# Reshaping a minibinder for a SWIM-type domain protein

The target was a SWIM-type domain-containing protein from Sulfolobaceae.

Target sequence: MDIKIIKTEKKGDFEEIEGLVPARCALGYYHVKVTIKGFRLIDSYCECGGKLCPHAVKLEMAFFRRRRELSS

Starting binder: HLYTEEEADRIFDEFIEKFSKEPGIKIIAKNESPYVGILKFKNGAFRLAFAWDDFEEKYEIDAFMDEDKLSDEEKNILRRVIDEILN

Co-folded model of the target and the binder:
Amino acid sequence: MDIKIIKTEKKGDFEEIEGLVPARCALGYYHVKVTIKGFRLIDSYCECGGKLCPHAVKLEMAFFRRRRELSS
Amino acid sequence: HLYTEEEADRIFDEFIEKFSKEPGIKIIAKNESPYVGILKFKNGAFRLAFAWDDFEEKYEIDAFMDEDKLSDEEKNILRRVIDEILN
Repeated sequence: MDIKIIKTEKKGDFEEIEGLVPARCALGYYHVKVTIKGFRLIDSYCECGGKLCPHAVKLEMAFFRRRRELSS
Repeated sequence: HLYTEEEADRIFDEFIEKFSKEPGIKIIAKNESPYVGILKFKNGAFRLAFAWDDFEEKYEIDAFMDEDKLSDEEKNILRRVIDEILN
């Protein structure tokens, strides 16, 4: 199962990303939201209840990989 | 590529040491956190990201840079070092 980016939104220097991240404990996906300034993860939300959790990092990695591929 | 915890620790240590001492790169700020390594330059940034994978019980690691804001020389050096650290 792949990470699914549902929504991206740019507000000035901030990127707000919402997605679904596969997780063993979730029996499917967690809903995850991250706020990025430049390349810095400055805020996150995950259904797992953790802040700055691995699921948030995975979502931002998927976002940057998608952007890198589109830029080439 | 997924990395064991031991491999990820080594990669993080090498990130700190190698980029701190790399000639031709002028680092003006760095962030040292367990899931993020960020190097800042006057005009751009480079990010090394770490994510624990609970299916494989290993780390996923990747690197990102401001392609538009870094010089070609900075980008070439960063790519070479990243290839050395991650491969």

Every structure and binding effect described here was computed, not measured.

## The binder's third and fourth strands

Round 1 made four changes in the binder's third strand, R47H/F50M/A51P/D53H. Arg47 had touched the target's Phe39 and formed a salt bridge with its Glu60. Phe50 had grazed target Val57, Ala51 had rested against Val57 and Lys58, and Asp53 had paired with that lysine. The variant ranked far worse than the starting design, which remained the template, the best design so far. It could not be placed reliably on the target. Plausibly, it lost two charge pairs while proline disrupted the strand's backbone hydrogen bonding.

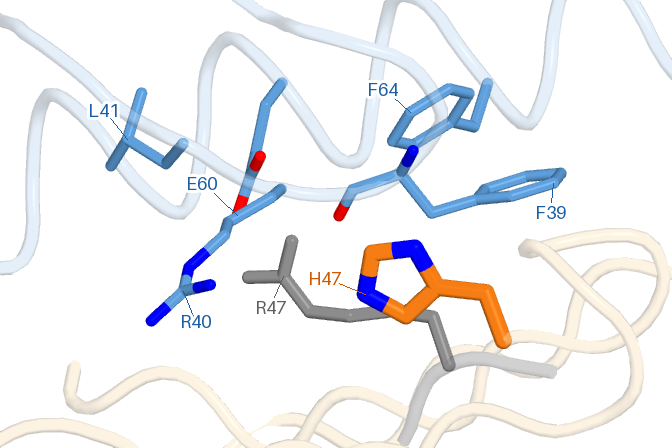
R47H overlaid on the template's pose near target Phe39 and Glu60, with the old side chain gray, the new one orange and target residues blue. In every panel, a dashed line is a polar contact in that particular model; the description keeps to bonds found in a majority of the models.

Round 2 tried W52V/E60Y. The binder's Trp52 had brushed target Pro54 and Lys58, while its Glu60, on the fourth strand, had touched target Met61 and formed salt bridges with Lys58 and Arg65. Predicted binding was much weaker, and no dependable arrangement emerged. Tyrosine cannot replace those charge pairs, and removing a large tryptophan may also have unsettled the binder's fold.

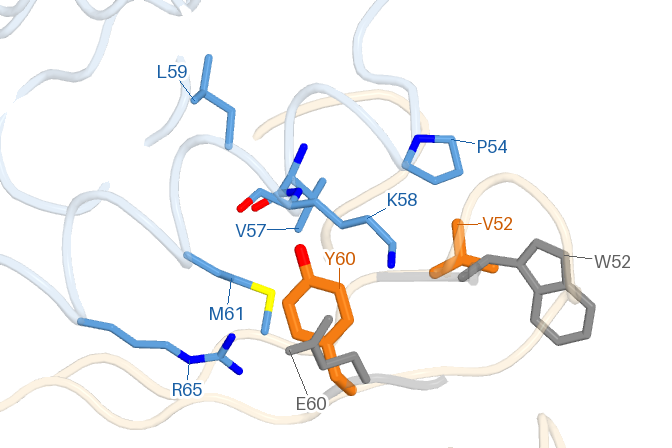
E60Y and W52V overlaid near target Pro54, Lys58, Met61 and Arg65.

## Around the target's Arg24 and Phe39

In round 3, F55M/F64V replaced two binder rings. Phe55, in the loop between those strands, had lain against target Pro22, Ala23 and Arg24. The binder's Phe64, on the fourth strand, had reached the target's Phe39, Met61, Phe64, Arg65 and Arg68. The modelled interaction got weaker. Met55 kept the loop contacts and binder Asp62 gained one with target Met61, but Val64 reached only the two phenylalanines. Either the smaller valine or the more flexible methionine could have been responsible.

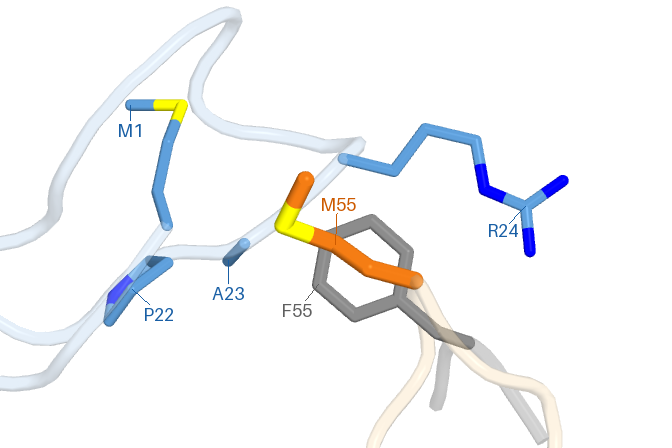
F55M beside target Pro22, Ala23 and Arg24.

Round 4 changed the same two rings, with the same original partners, through F55K/F64L. This design was expected to be a far weaker binder, and its position on the target was uncertain. Leucine preserved hydrophobic character, which casts some suspicion on the positive lysine introduced near target Arg24.

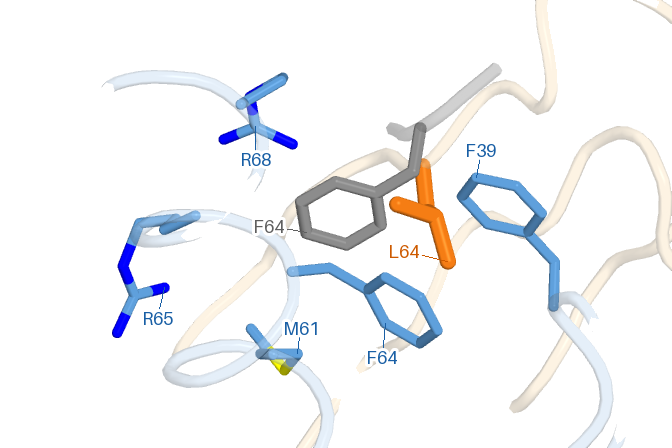
F64L among target Phe39, Met61, Phe64, Arg65 and Arg68.

Round 5 combined A49Q/F55D/F64Y/D72N. Besides those two rings, it altered the binder's Ala49, which had touched target Met61 from the third strand, and Asp72, a helix residue with no lasting target contact. It ranked far worse, without a trustworthy bound structure. Making three nonpolar contact residues more polar probably made them costlier to bury.

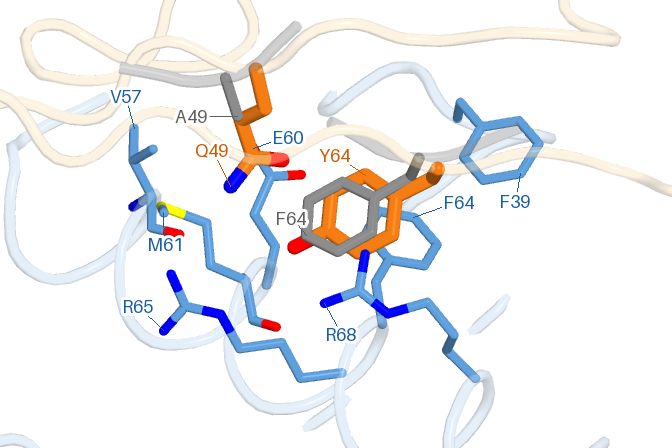
F64Y and A49Q overlaid near target Phe39, Met61 and Phe64.

In round 6 came I38H/D66L. The binder's Ile38, on the second strand, had no regular partner, while its loop residue Asp66 had leaned on target Phe39. The pair was predicted to diminish binding greatly and left the complex poorly defined. The old contacts do not explain so large a loss.

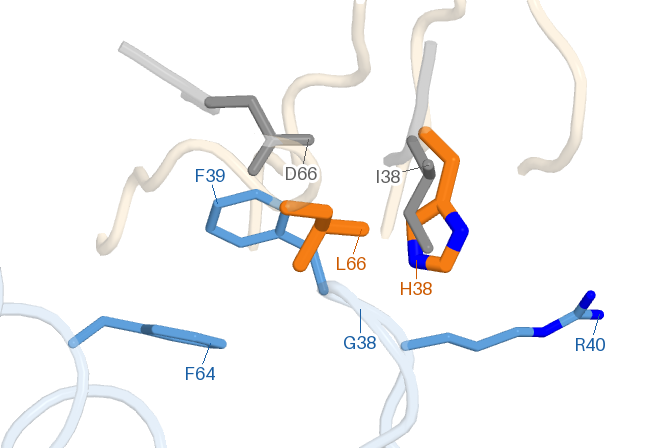
D66L and I38H overlaid near target Phe39 and Arg40.

Round 7 introduced D54E/M65F. The binder's loop residue Asp54 had touched target Arg24 and made a backbone hydrogen bond to it, while Met65 had skimmed target Phe39. The variant was predicted to bind more tightly and became the template. Glu54 kept the Arg24 interactions, added contact with target Ala23 and hydrogen-bonded to His55, whereas Phe65 stayed marginal. Glutamate's extra carbon may have supplied useful reach, although neither change was tested alone.

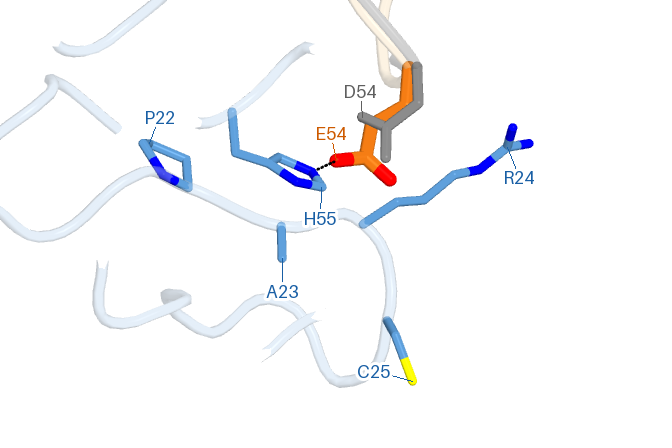
D54E beside target Ala23, Arg24 and His55.

Round 8 applied F55R/D66E to that template, where binder Phe55 had covered target Pro22 through Arg24 and Asp66 had met target Phe39. The modelled interaction got much weaker. Glu66 still touched Phe39, but Arg55 lay against target Arg24 and Ala26, leaving Pro22 and Ala23, and binder Glu54 lost Ala23 too. A positive side chain next to Arg24 may have displaced the loop from its nonpolar footing.

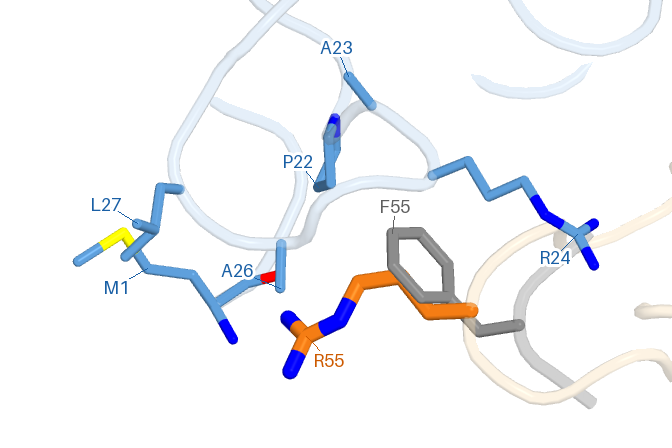
F55R with target Pro22, Ala23, Arg24 and Ala26.

## Facing the target's helix

Round 9 tested K42P/A49L. The binder's Lys42 sat in a loop without a consistent partner, and Ala49 had touched only target Met61. Together the changes were predicted to boost binding, and both were carried forward. Leu49 reached Glu60, Met61 and Phe64 on the target's helix. Binder Ala51 and Asp62 also gained contact with Met61, as did binder Glu60 with target Arg65. Leucine may have filled spare room, while Pro42, still off the interface, could have stiffened its loop.

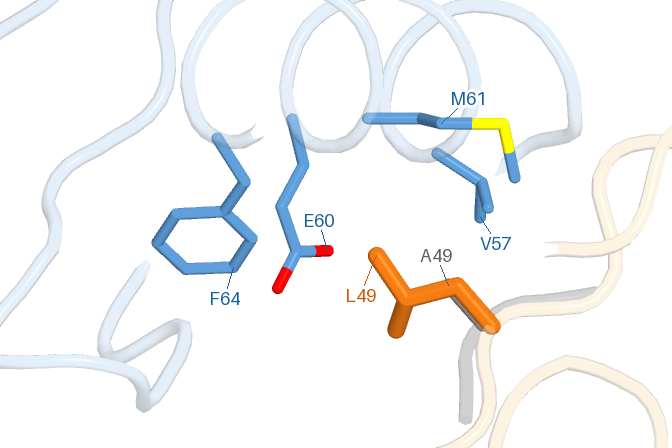
A49L against target Val57, Glu60, Met61 and Phe64.

Round 10, R47M/L49A, removed that helix-facing leucine along with binder Arg47, which had touched target Phe39, hydrogen-bonded to its backbone and lain against the like-charged Arg40. The design ranked about the same, so the template stayed. Ala49 retreated to target Met61 alone, but Met47 touched target Phe39, Glu60 and Phe64, and binder Ile38 and Ala45 gained contact with Phe39. New nonpolar contact and less repulsion may have offset losing the leucine and the hydrogen bond.

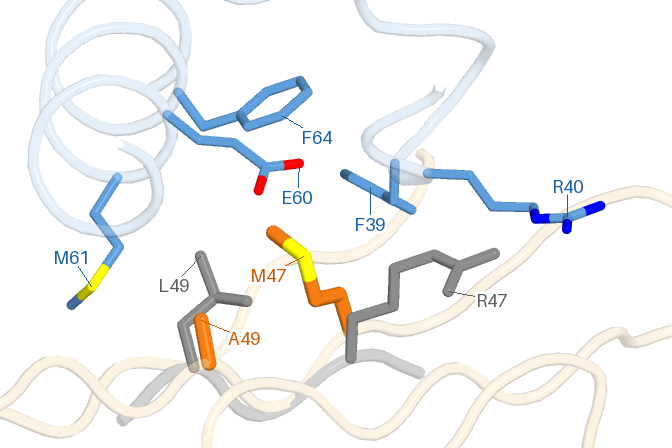
R47M and L49A near target Phe39, Arg40, Glu60 and Met61.

## The fourth strand and its flanking loops

Round 11 made F55D/F64I. In this template, binder Phe55 had touched target Met1 as well as Pro22 through Arg24, and binder Phe64 had spanned target Phe39 and the helix. The variant was predicted to bind far more weakly, with no clear docking position. Aspartate might seem a natural partner for Arg24, but it probably could not replace a ring's broad nonpolar surface. The isoleucine's share was unclear.

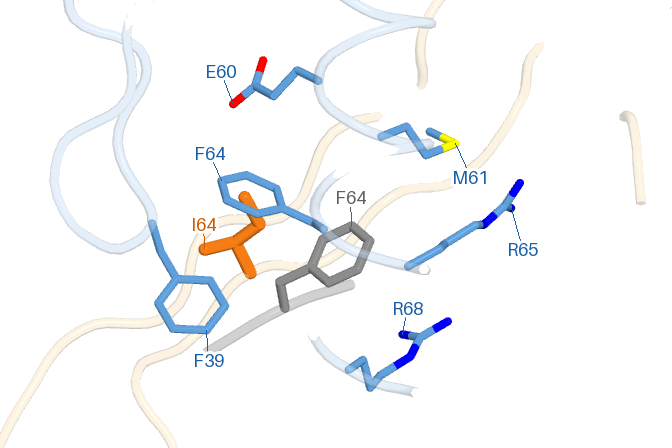
F64I overlaid near target Phe39, Met61 and Phe64.

Round 12, F65V/E67G, altered two binder residues that had only grazed target Phe39. It ranked far worse and gave no reliable complex. Such faint contacts do not account for that, though a smaller strand residue and a flexible glycine might have loosened the binder itself.

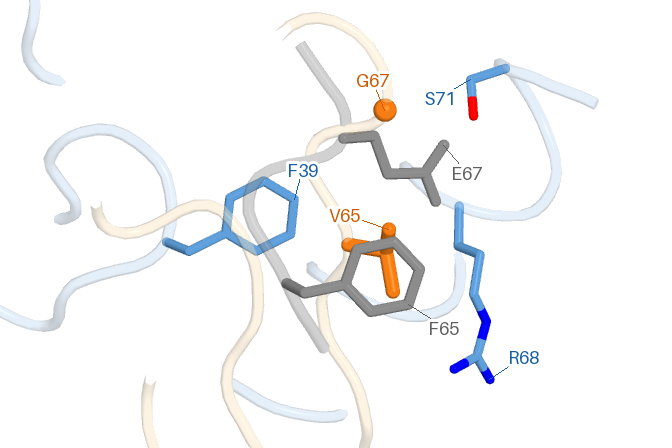
F65V and E67G overlaid near target Phe39, Arg68 and Ser71.

Two tyrosines entered in round 13, F55Y/D62Y. Binder Phe55 had occupied its patch around target Pro22, and Asp62 had touched target Met61 while forming salt bridges with Arg65 and Arg68. The result was expected to be a much weaker binder, and its placement was unresolved. Losing the acid that faced both arginines is a plausible cause, but the added hydroxyl at 55 may also have fitted poorly.

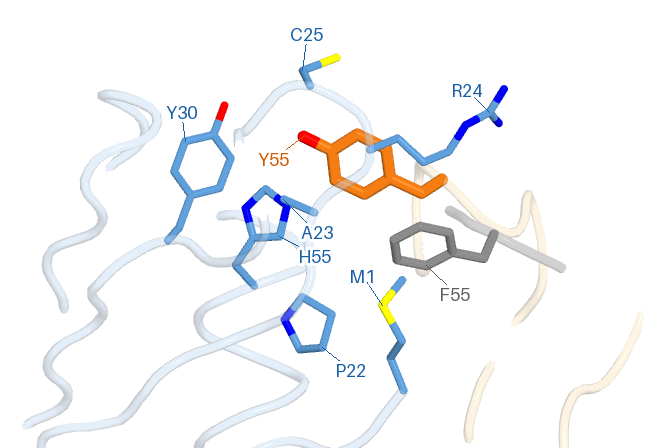
F55Y overlaid near target Met1, Pro22, Ala23 and Arg24.

Round 14 changed both flanking loops with E54Y/F55Y/D66A/E67K. Binder Glu54 had touched target Ala23 and hydrogen-bonded with Arg24, Phe55 had covered the adjoining patch, and Asp66 and Glu67 had brushed target Phe39. Predicted binding fell sharply, and no credible arrangement was found. Removing three acids and adding a lysine probably suited this arginine-rich surface badly.

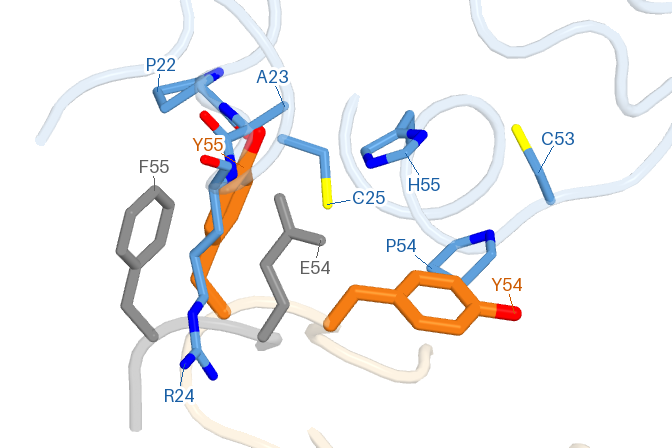
E54Y and F55Y overlaid near target Ala23, Arg24 and His55.

Round 15 brought I38V/F55D/F64A/D68N. The binder's Ile38 and Asp68 had lacked stable partners, whereas its two phenylalanines had covered the patches around target Pro22 and Phe39. This variant ranked far worse and could not be positioned with confidence. Aspartate and alanine likely left too little hydrophobic surface at those sites.

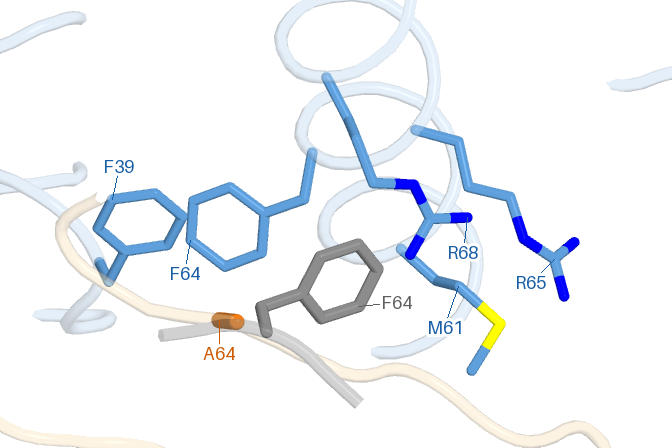
F64A overlaid near target Phe39, Met61 and Phe64.

In round 16, A51F/F64R replaced binder Ala51, which had nestled against target Lys58 and Met61, and binder Phe64, whose neighbours included target Phe39, Arg65 and Arg68. The changes were predicted to diminish binding severely, leaving the bound geometry uncertain. A ring at 51 may have crowded the helix, and arginine at 64 would have brought positive charge close to two target arginines.

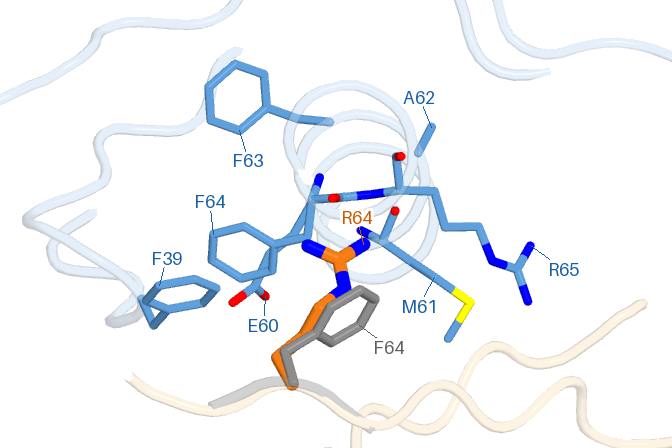
F64R overlaid near target Phe39, Met61, Phe64 and Arg65.

## Around the target's Arg40 and Glu60

Round 17 combined I16V/G37R/G44D/F64I. The binder's Ile16 in the first helix, Gly37 in the second strand and Gly44 in a loop had made no persistent target contact, while its Phe64 had bridged target Phe39 and the helix. The modelled interaction got stronger, and all four changes entered the template.

Asp44 formed a salt bridge with target Arg40, and Ile64 touched only target Phe39 and Phe64. Binder Glu32 and Val36 gained contact with target Leu52, and Val36 with Cys53 too, while binder Leu49, Ala51 and Trp52 lost contact with target Phe64, Met61 and Pro54, respectively. The new charge pair may have helped, but no change was isolated. Isoleucine was evidently acceptable in this setting, which suggests that replacing Phe55 contributed to the losses in rounds 3 and 11.

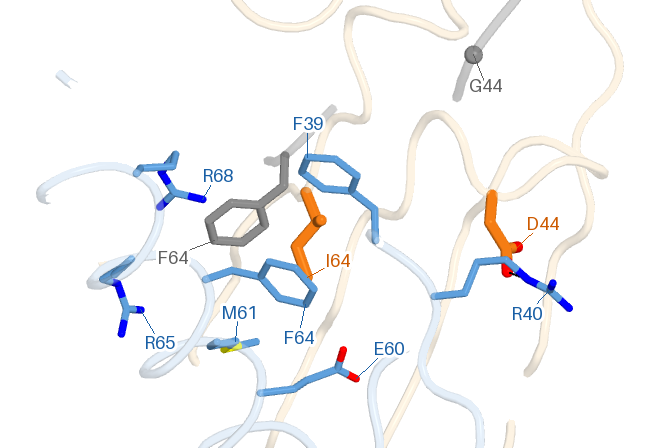
F64I and G44D with target Phe39, Arg40 and Phe64.

Round 18 tried R47N/A51S. Binder Arg47 had hydrogen-bonded to the backbone of target Phe39 and paired with target Glu60, and Ala51 had sat against target Pro54, Val57 and Lys58. The variant was predicted to bind much more weakly, with no settled placement. Asparagine lacks arginine's reach and charge, and serine may have buried an unpaired hydroxyl. Since methionine had been tolerated at 47 in round 10, lost charge alone may not explain the result.

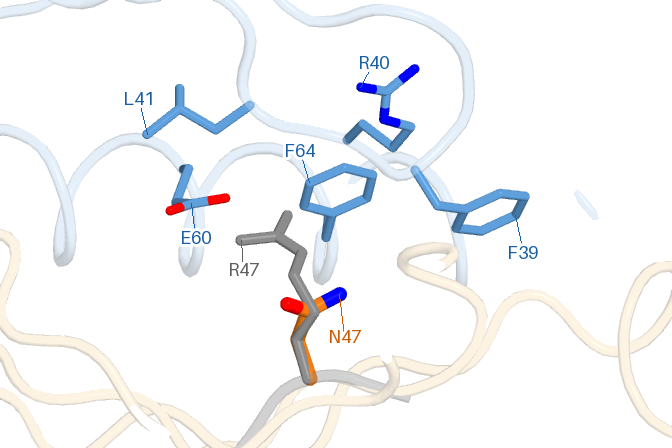
R47N overlaid near target Phe39, Arg40 and Glu60.

Round 19 made K40D/P42E/E56K/I64Y. The binder's Lys40, Pro42 and Glu56 had no regular partners, and Ile64 had touched target Phe39 and Phe64. The design ranked far worse and was set aside. Tyr64 kept both contacts and Glu42 paired with target Arg40, but Asp40 sat near the like-charged target Glu60. The binder shifted, losing contacts with target Leu52, while its Tyr35 moved from target Pro54 to Arg24 and its Ile38 met Pro54 and Val57. Repulsion or the bulkier tyrosine may have driven a shift that outweighed the new salt bridge.

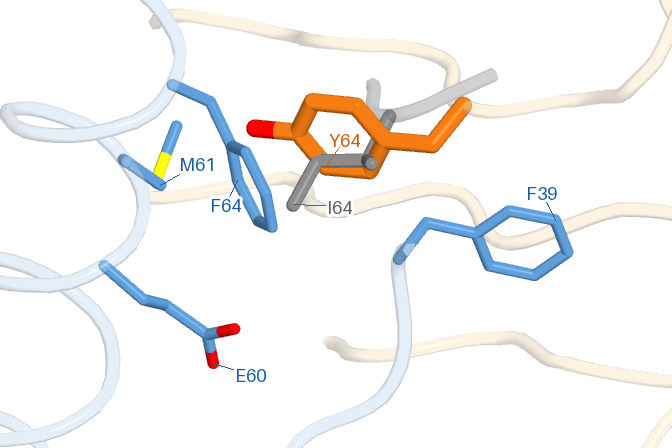
I64Y beside target Phe39, Glu60, Met61 and Phe64.

## The whole interface

The best design came from round 17 and carried I16V/G37R/K42P/G44D/A49L/D54E/F64I/M65F. It ranked far better than the start, and its interface was predicted with confidence.

Final binder: HLYTEEEADRIFDEFVEKFSKEPGIKIIAKNESPYVRILKFPNDAFRLLFAWDEFEEKYEIDAIFDEDKLSDEEKNILRRVIDEILN

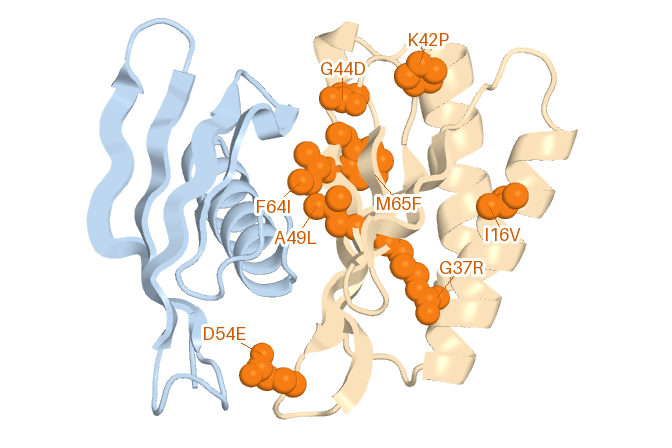
The final complex, with the target pale blue, the binder pale orange and side chains that differ from the start as orange spheres.

The predictions favored a binder sheet with a nonpolar centre facing the target's helix. Binder Val36 covered target Leu52 through Pro54 and Val57, Leu49 met Val57 and Met61, and a small Ala51 fitted beside Lys58. Phenylalanine or isoleucine at binder position 64 served the target's Phe39 and Phe64. At the loop around target Pro22, the preferred binder residue was Phe55: every variant replacing it ranked lower, although each carried other changes too.

Around that centre, the predictions favored complementary charges. Binder Asp44 paired with target Arg40, Asp53 with Lys58, Glu57 with Arg24, Glu60 with Arg65, and Asp62 with Arg65 and Arg68, while binder Glu54 hydrogen-bonded to target Arg24 and His55. Binder position 47 appeared to suit a long side chain able to reach target Phe39 and Glu60.

The computed results argued against combinations that removed those acids, put positive residues at binder positions 55 or 64, placed an acid near target Glu60, or introduced proline, bulk or polarity at binder position 51. Because changes always came in groups, these preferences are firmer as an overall pattern than as rules for any single residue.